Student: The site on this Bacillaceae DUF1798 family protein mixes aromatic and aliphatic side chains with acids, bases and amides. How does a 91-residue minibinder cover the greasy parts while accommodating their polar neighbours?

The target sequence is: MSKTEALALTEQMLKLLDEINDLYEEVRATKKECDFTNEVEPFAKKADELTDSWQQRIEAVIQNEQGHFTGERHVGQVVENIRQLSVQAFYWSTSYSRFKGYLQSTQFLLKTMERQLKESE

The starting binder is: SEEERAREKREFARDFARFLGELLGISEDEALEILVRFAEFFRENGGSEEAIERASEYFKDEVGDRKEIVEMIFFMLRTSNLEDLPELLAQ

Tutor: It uses helices 1 and 4. Every structure and binding outcome here is predicted, not measured. Each step makes replacements in the best binder so far, called the template.

Student: What does F to Q at position 19 do to the strength of the complex?

Tutor: It weakens the predicted complex greatly. Binder F19 rests against target Q88 and Y91, whereas the variant has no reliable placement. A polar amide probably cannot supply the ring's broad nonpolar face.

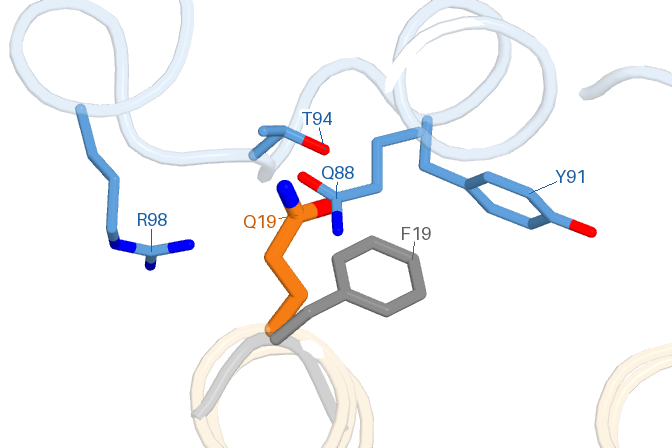
F to Q at position 19, overlaid on the earlier pose near target Q88 and Y91, with the old side chain gray, the new orange and target residues blue. Here and below, any dashes link polar atoms that lie close in one sampled model; only those that persist from model to model count as bonds in the text.

Student: I need a binder at least as good as the template. Does D to F at position 15 with E to R at position 22 qualify?

Tutor: No, it is predicted to fall far short. Binder D15 hydrogen-bonds to target Y102, while E22 engages target R98 and the S95 backbone. The variant's position is uncertain. Arginine may repel R98, but either replacement could be responsible.

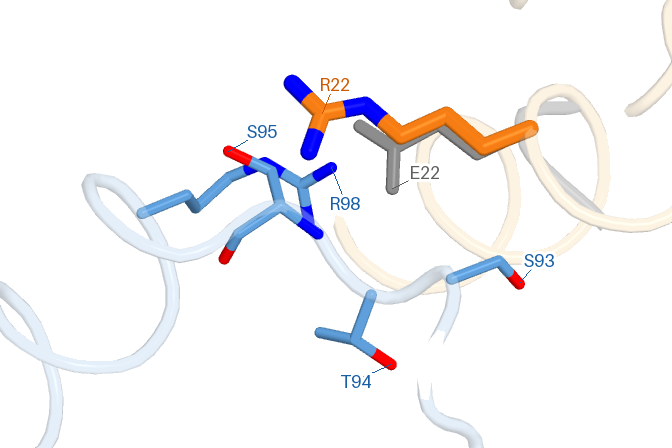
E to R at position 22, overlaid on the earlier pose near target S95 and R98.

Student: Describe binding after F to M at position 12, D to E at 15, F to Y at 16 and S to N at 80.

Tutor: It is predicted to be far weaker, with no dependable pose. In the template, F12 lies against target E80 and Q84, D15 bonds to target Y102, and the other two only graze the target. Their effects cannot be separated here.

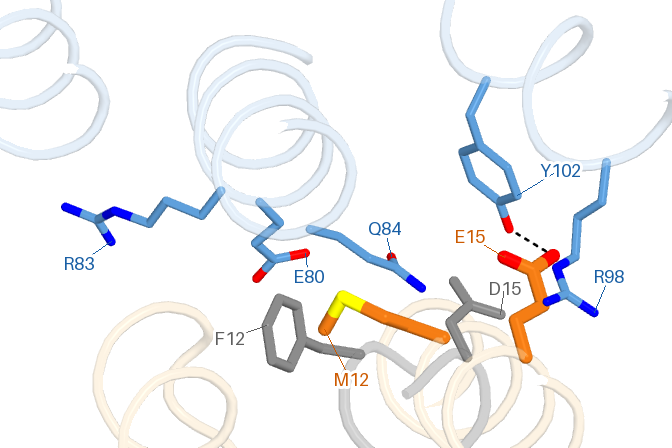
F to M at position 12 and D to E at 15, near target E80, Q84 and Y102.

Student: Gain, loss or no change from F to Y at position 16 alone?

Tutor: A large predicted loss. Binder F16 only brushes target Q84, so contacts do not explain why the variant lacks a clear pose. Perhaps the hydroxyl disturbs the binder's own packing. This replacement could suffice to explain the previous step.

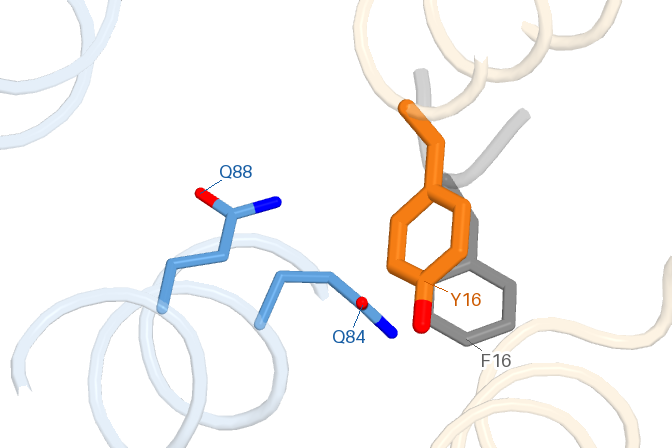
F to Y at position 16, near target Q84 and Q88.

Student: What does E to R at position 68 do to the complex?

Tutor: It strengthens it greatly in the prediction, and becomes the template. Binder E68 sits near target D35, acid beside acid. Arginine instead forms a salt bridge with target E33, bonds to the backbones of C34 and F90, and lies against Y91. Both relief of repulsion and the new contacts may contribute.

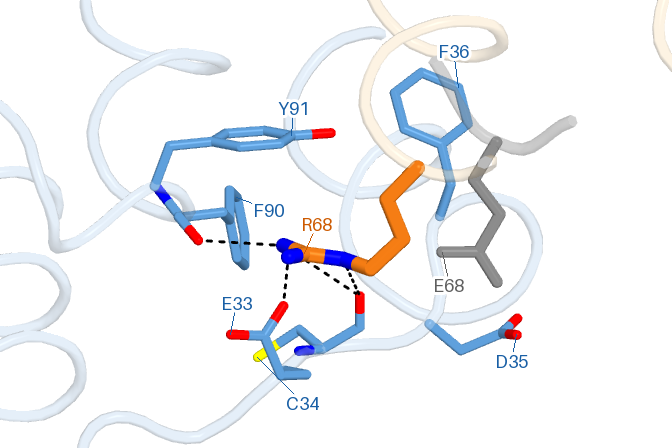
E to R at position 68, near target E33, D35 and Y91.

Student: Does E to M at position 8 with D to N at 15 at least match the template?

Tutor: Yes, it is predicted to surpass it, and both carry forward. Binder E8 is close to target E80, another acid, whereas methionine settles against G76 and E80. Binder N15 loses the hydrogen bond to target Y102. The contacts suggest position 8 helps, but neither replacement is isolated.

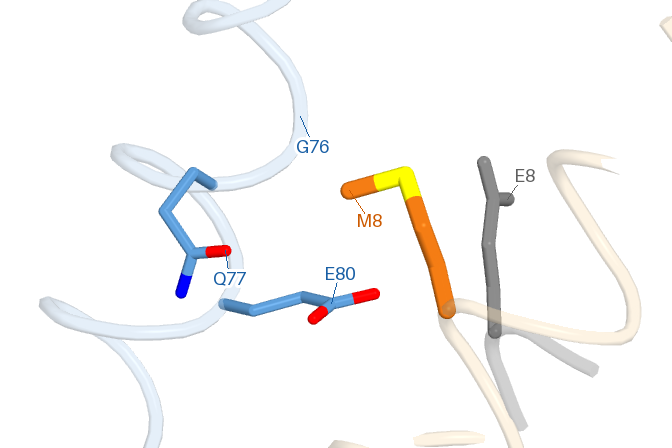
E to M at position 8, near target G76, Q77 and E80.

Student: Describe binding after N to E at position 15, R to E at 68, T to N at 79 and S to M at 80.

Tutor: Modelled binding is far weaker. Binder E15, N79 and M80 reach target Y102, D48 and R83 respectively, but the R68 network disappears and an acid again faces target D35. Given the earlier single replacement at 68, that reversal is the likeliest cause.

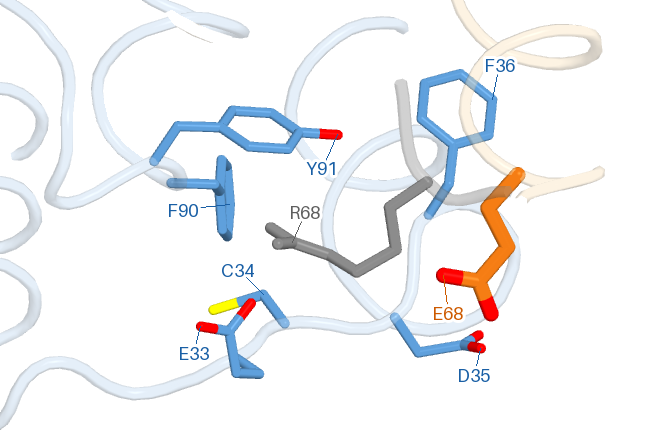
R to E at position 68, near target E33, D35 and Y91.

Student: Gain, loss or no change from E to K at position 71?

Tutor: No notable predicted change, so the template stays. Both side chains lean on target F36. Lysine adds a hydrogen bond to target T37, while binder R78 loses its salt bridge to target E41, and these may cancel.

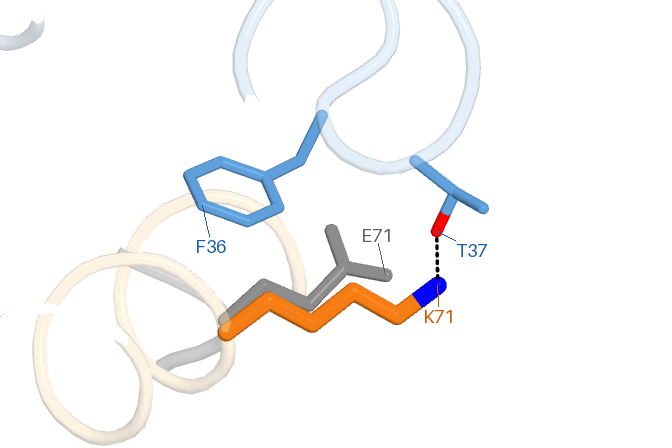
E to K at position 71, near target F36 and T37.

Student: What do F to L at position 12 and M to F at 72 do to the complex?

Tutor: They weaken it greatly in the prediction, leaving no trustworthy pose. Binder F12 covers target E80 and Q84, and M72 fits among target F36, V87 and Y91. Leucine may cover too little, or a rigid ring may not fit where flexible methionine does.

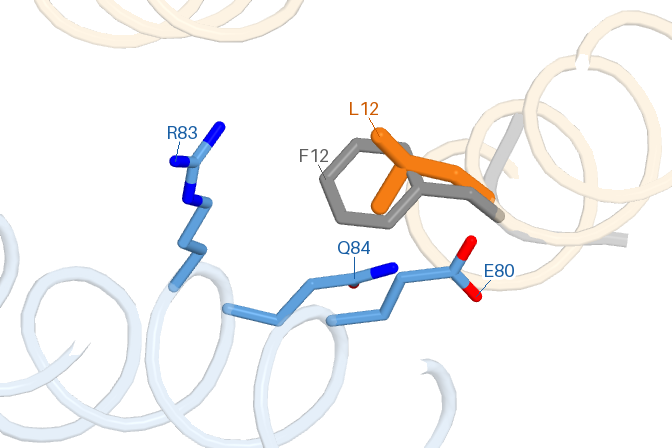
F to L at position 12, overlaid on the earlier pose near target E80, R83 and Q84.

Student: Does R to Q at position 68 with T to I at 79 clear the template's bar?

Tutor: Yes, it roughly matches it in the prediction, though it is not kept. Glutamine trades arginine's network for hydrogen bonds to target D35 and the F36 backbone, and isoleucine adds contact with target R83. A positive charge at 68 seems dispensable, at least in this pairing.

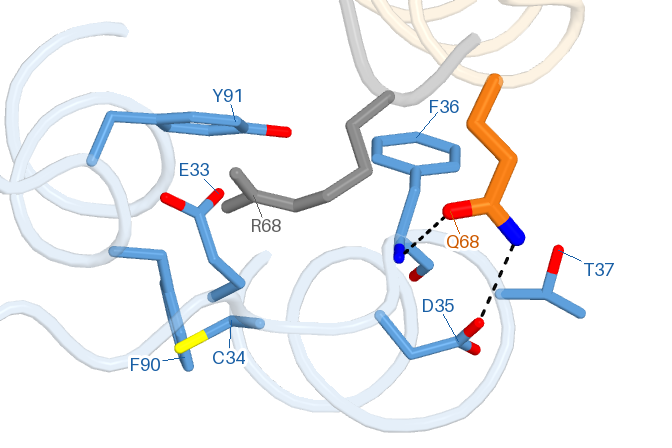
R to Q at position 68, near target E33, D35 and F36.

Student: Describe binding with R to Q at position 68, E to K at 71, T to I at 79 and S to G at 80.

Tutor: It is predicted to be tighter, and this becomes the template. Binder Q68 again bonds to target D35 and F36, K71 bonds to target T37, and I79 nestles against target D48 and R83. Glycine gives up serine's faint contact with R83. The first three look neutral in earlier steps, so the gain may come from glycine or from the combination; the contacts do not settle which.

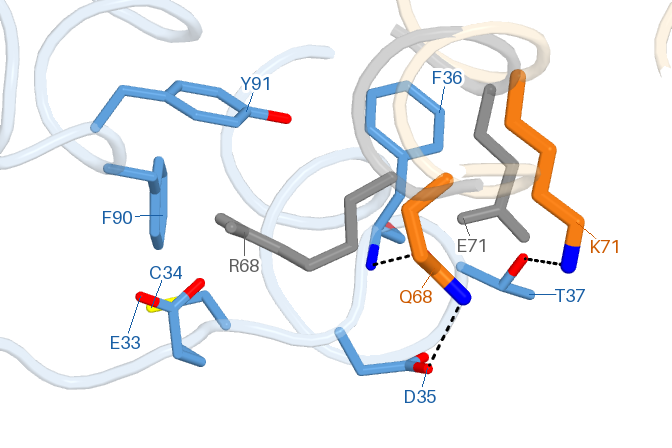
R to Q at position 68 and E to K at 71, near target D35, F36 and T37.

Student: Gain, loss or no change from F to E at position 12 with F to M at 75?

Tutor: A large predicted loss. Binder F12 spans target E80, R83 and Q84, whereas glutamate covers less and brings like charge to E80. At 75, methionine keeps target F36, E41 and A44 but loses K45 and V87. Either could be costly.

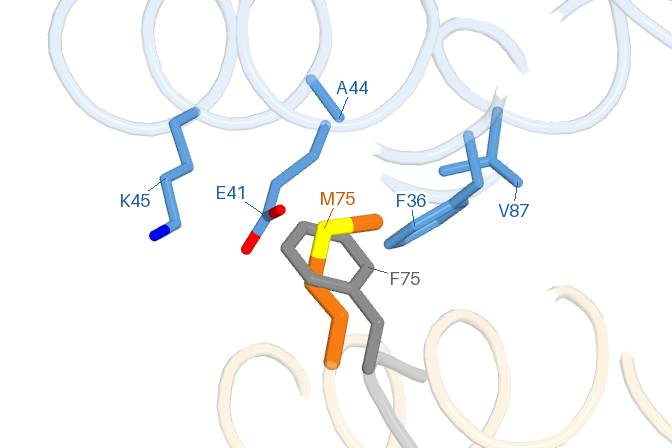
F to M at position 75, near target F36, K45 and V87.

Student: What do L to V at position 23 and F to L at 75 do to the complex?

Tutor: They are expected to weaken it greatly. Binder L23 meets target Y91 and T94, but valine only skims T94. Leucine at 75 retains just target F36. Both remain hydrophobic, so lost reach is a plausible cause.

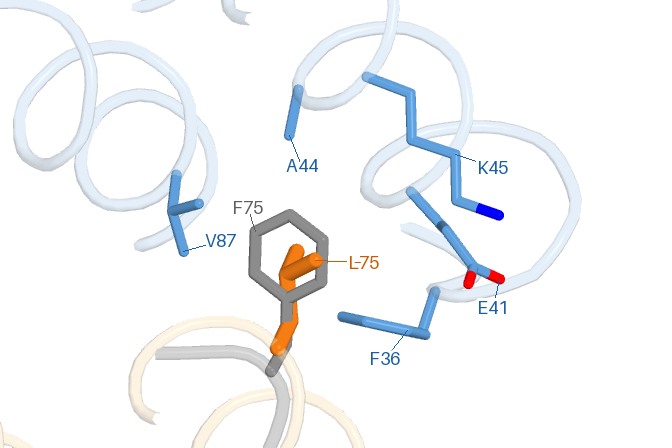
F to L at position 75, near target F36, E41 and A44.

Student: Is F to L at position 16 at least as good as the template?

Tutor: Yes, it is predicted to be about equal, and the template keeps F16. Either residue makes only glancing contact with target Q84. Since leucine is tolerated and tyrosine is not, nonpolar character may matter more here than a ring.

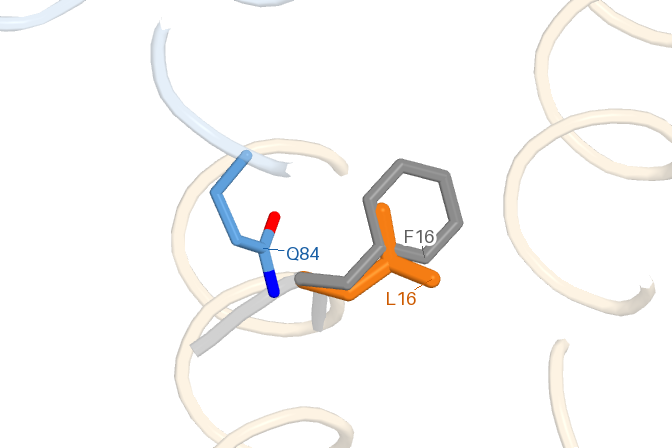
F to L at position 16, near target Q84.

Student: Describe binding after F to I at position 12 and F to L at 75.

Tutor: Computed binding is far weaker. Isoleucine keeps target E80 and the backbone hydrogen bond to Q84, but no longer lies across R83 and Q84. Binder L75 again reaches only target F36. Smaller side chains seem to leave these surfaces underfilled.

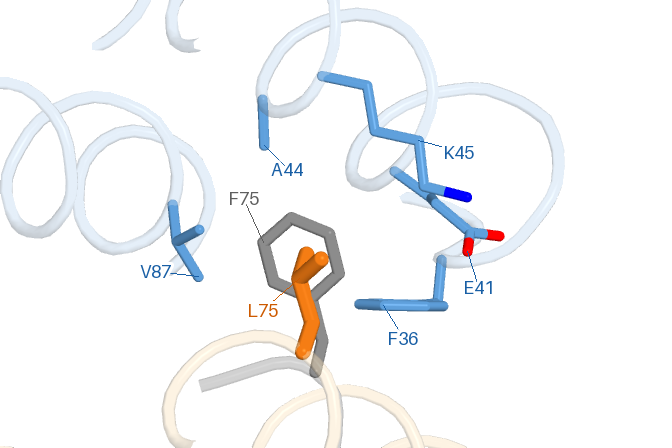
F to L at position 75, near target F36, A44 and V87.

Student: Gain, loss or no change from F to L at position 12, E to R at 22, K to Q at 71 and M to D at 76?

Tutor: A large predicted loss. Binder L12 loses target R83, R22 lacks the salt bridge to target R98, and Q71 lacks the bond to target T37. Aspartate withdraws from methionine's seat on target Q84 and V87, and may be costly to bury. No single cause is isolated.

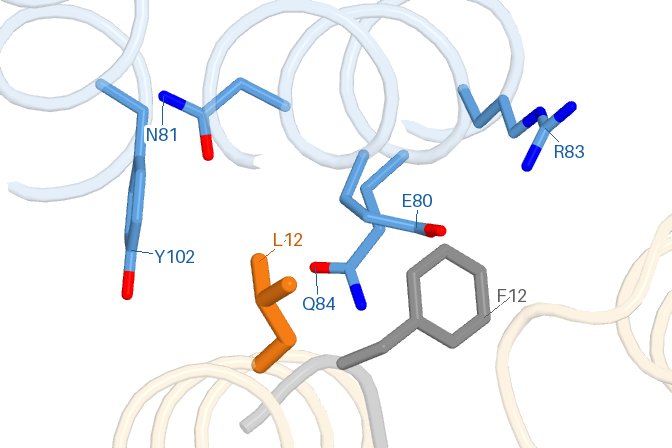
F to L at position 12, near target E80, R83 and Q84.

Student: What does M to F at position 76 do to the complex?

Tutor: It weakens the modelled complex greatly. The ring keeps target Q84 but loses V87, and binder F19 and E22 both lose contact with target T94. Its rigid bulk may shift how helix 1 sits.

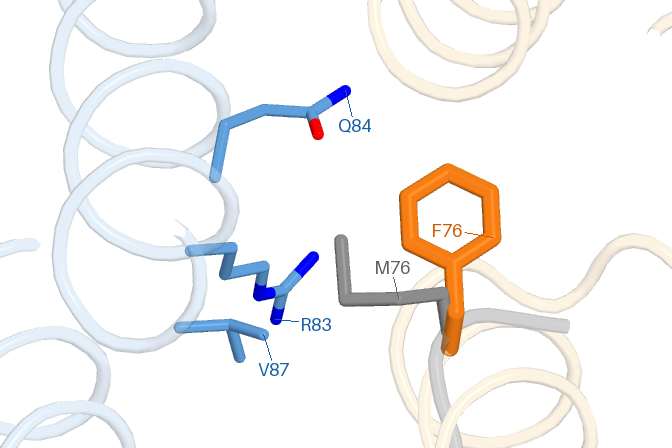
M to F at position 76, near target Q84 and V87.

Student: Does F to L at position 19 clear the template's bar?

Tutor: No, it is predicted to fall short. Binder F19 reaches target Q88, Y91, T94 and R98, while leucine keeps only Y91. Binder E22 also loses its bond to the target S95 backbone, suggesting that the ring helps seat its neighbour.

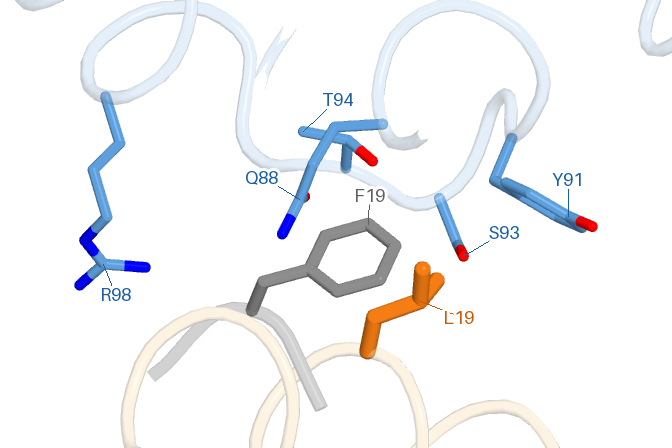
F to L at position 19, near target Q88, Y91, T94 and R98.

Student: Which design is best overall?

Tutor: The template carrying M8, N15, Q68, K71, I79 and G80. It is predicted to bind far better than the start, with a confidently modelled interface.

Its sequence is: SEEERARMKREFARNFARFLGELLGISEDEALEILVRFAEFFRENGGSEEAIERASEYFKDEVGDRKQIVKMIFFMLRIGNLEDLPELLAQ

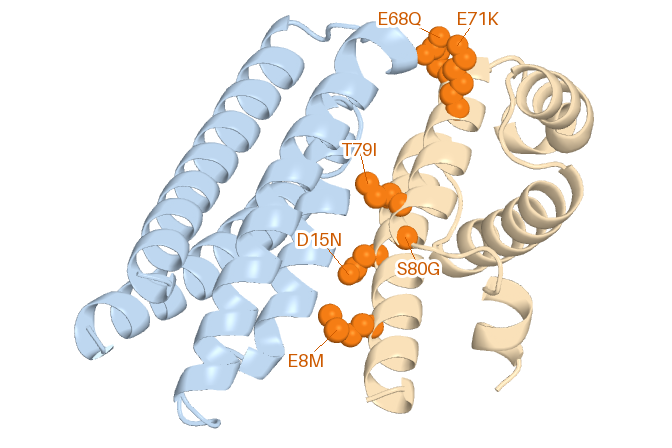
The final complex, with the target pale blue, the binder pale orange and side chains that differ from the start as orange spheres.

Student: What does this target want from a binder?

Tutor: The predictions favor phenylalanine at binder position 19, against target Y91, and at 12 and 75, over target Q84 and F36 respectively. Of these, only 19 is replaced alone. They favor flexible methionine at 76 near target V87, and phenylalanine or leucine at 16. Combined replacements suggest keeping binder L23 and M72, as well as E22 opposite target R98.

Near the target's acids, they favor arginine or glutamine at 68 and, less certainly, methionine at 8. Binder N15, K71, I79 and G80 are favored only in combinations. They disfavor an acid facing target D35, tyrosine at 16, phenylalanine at 76, and smaller or polar substitutes for the interface rings.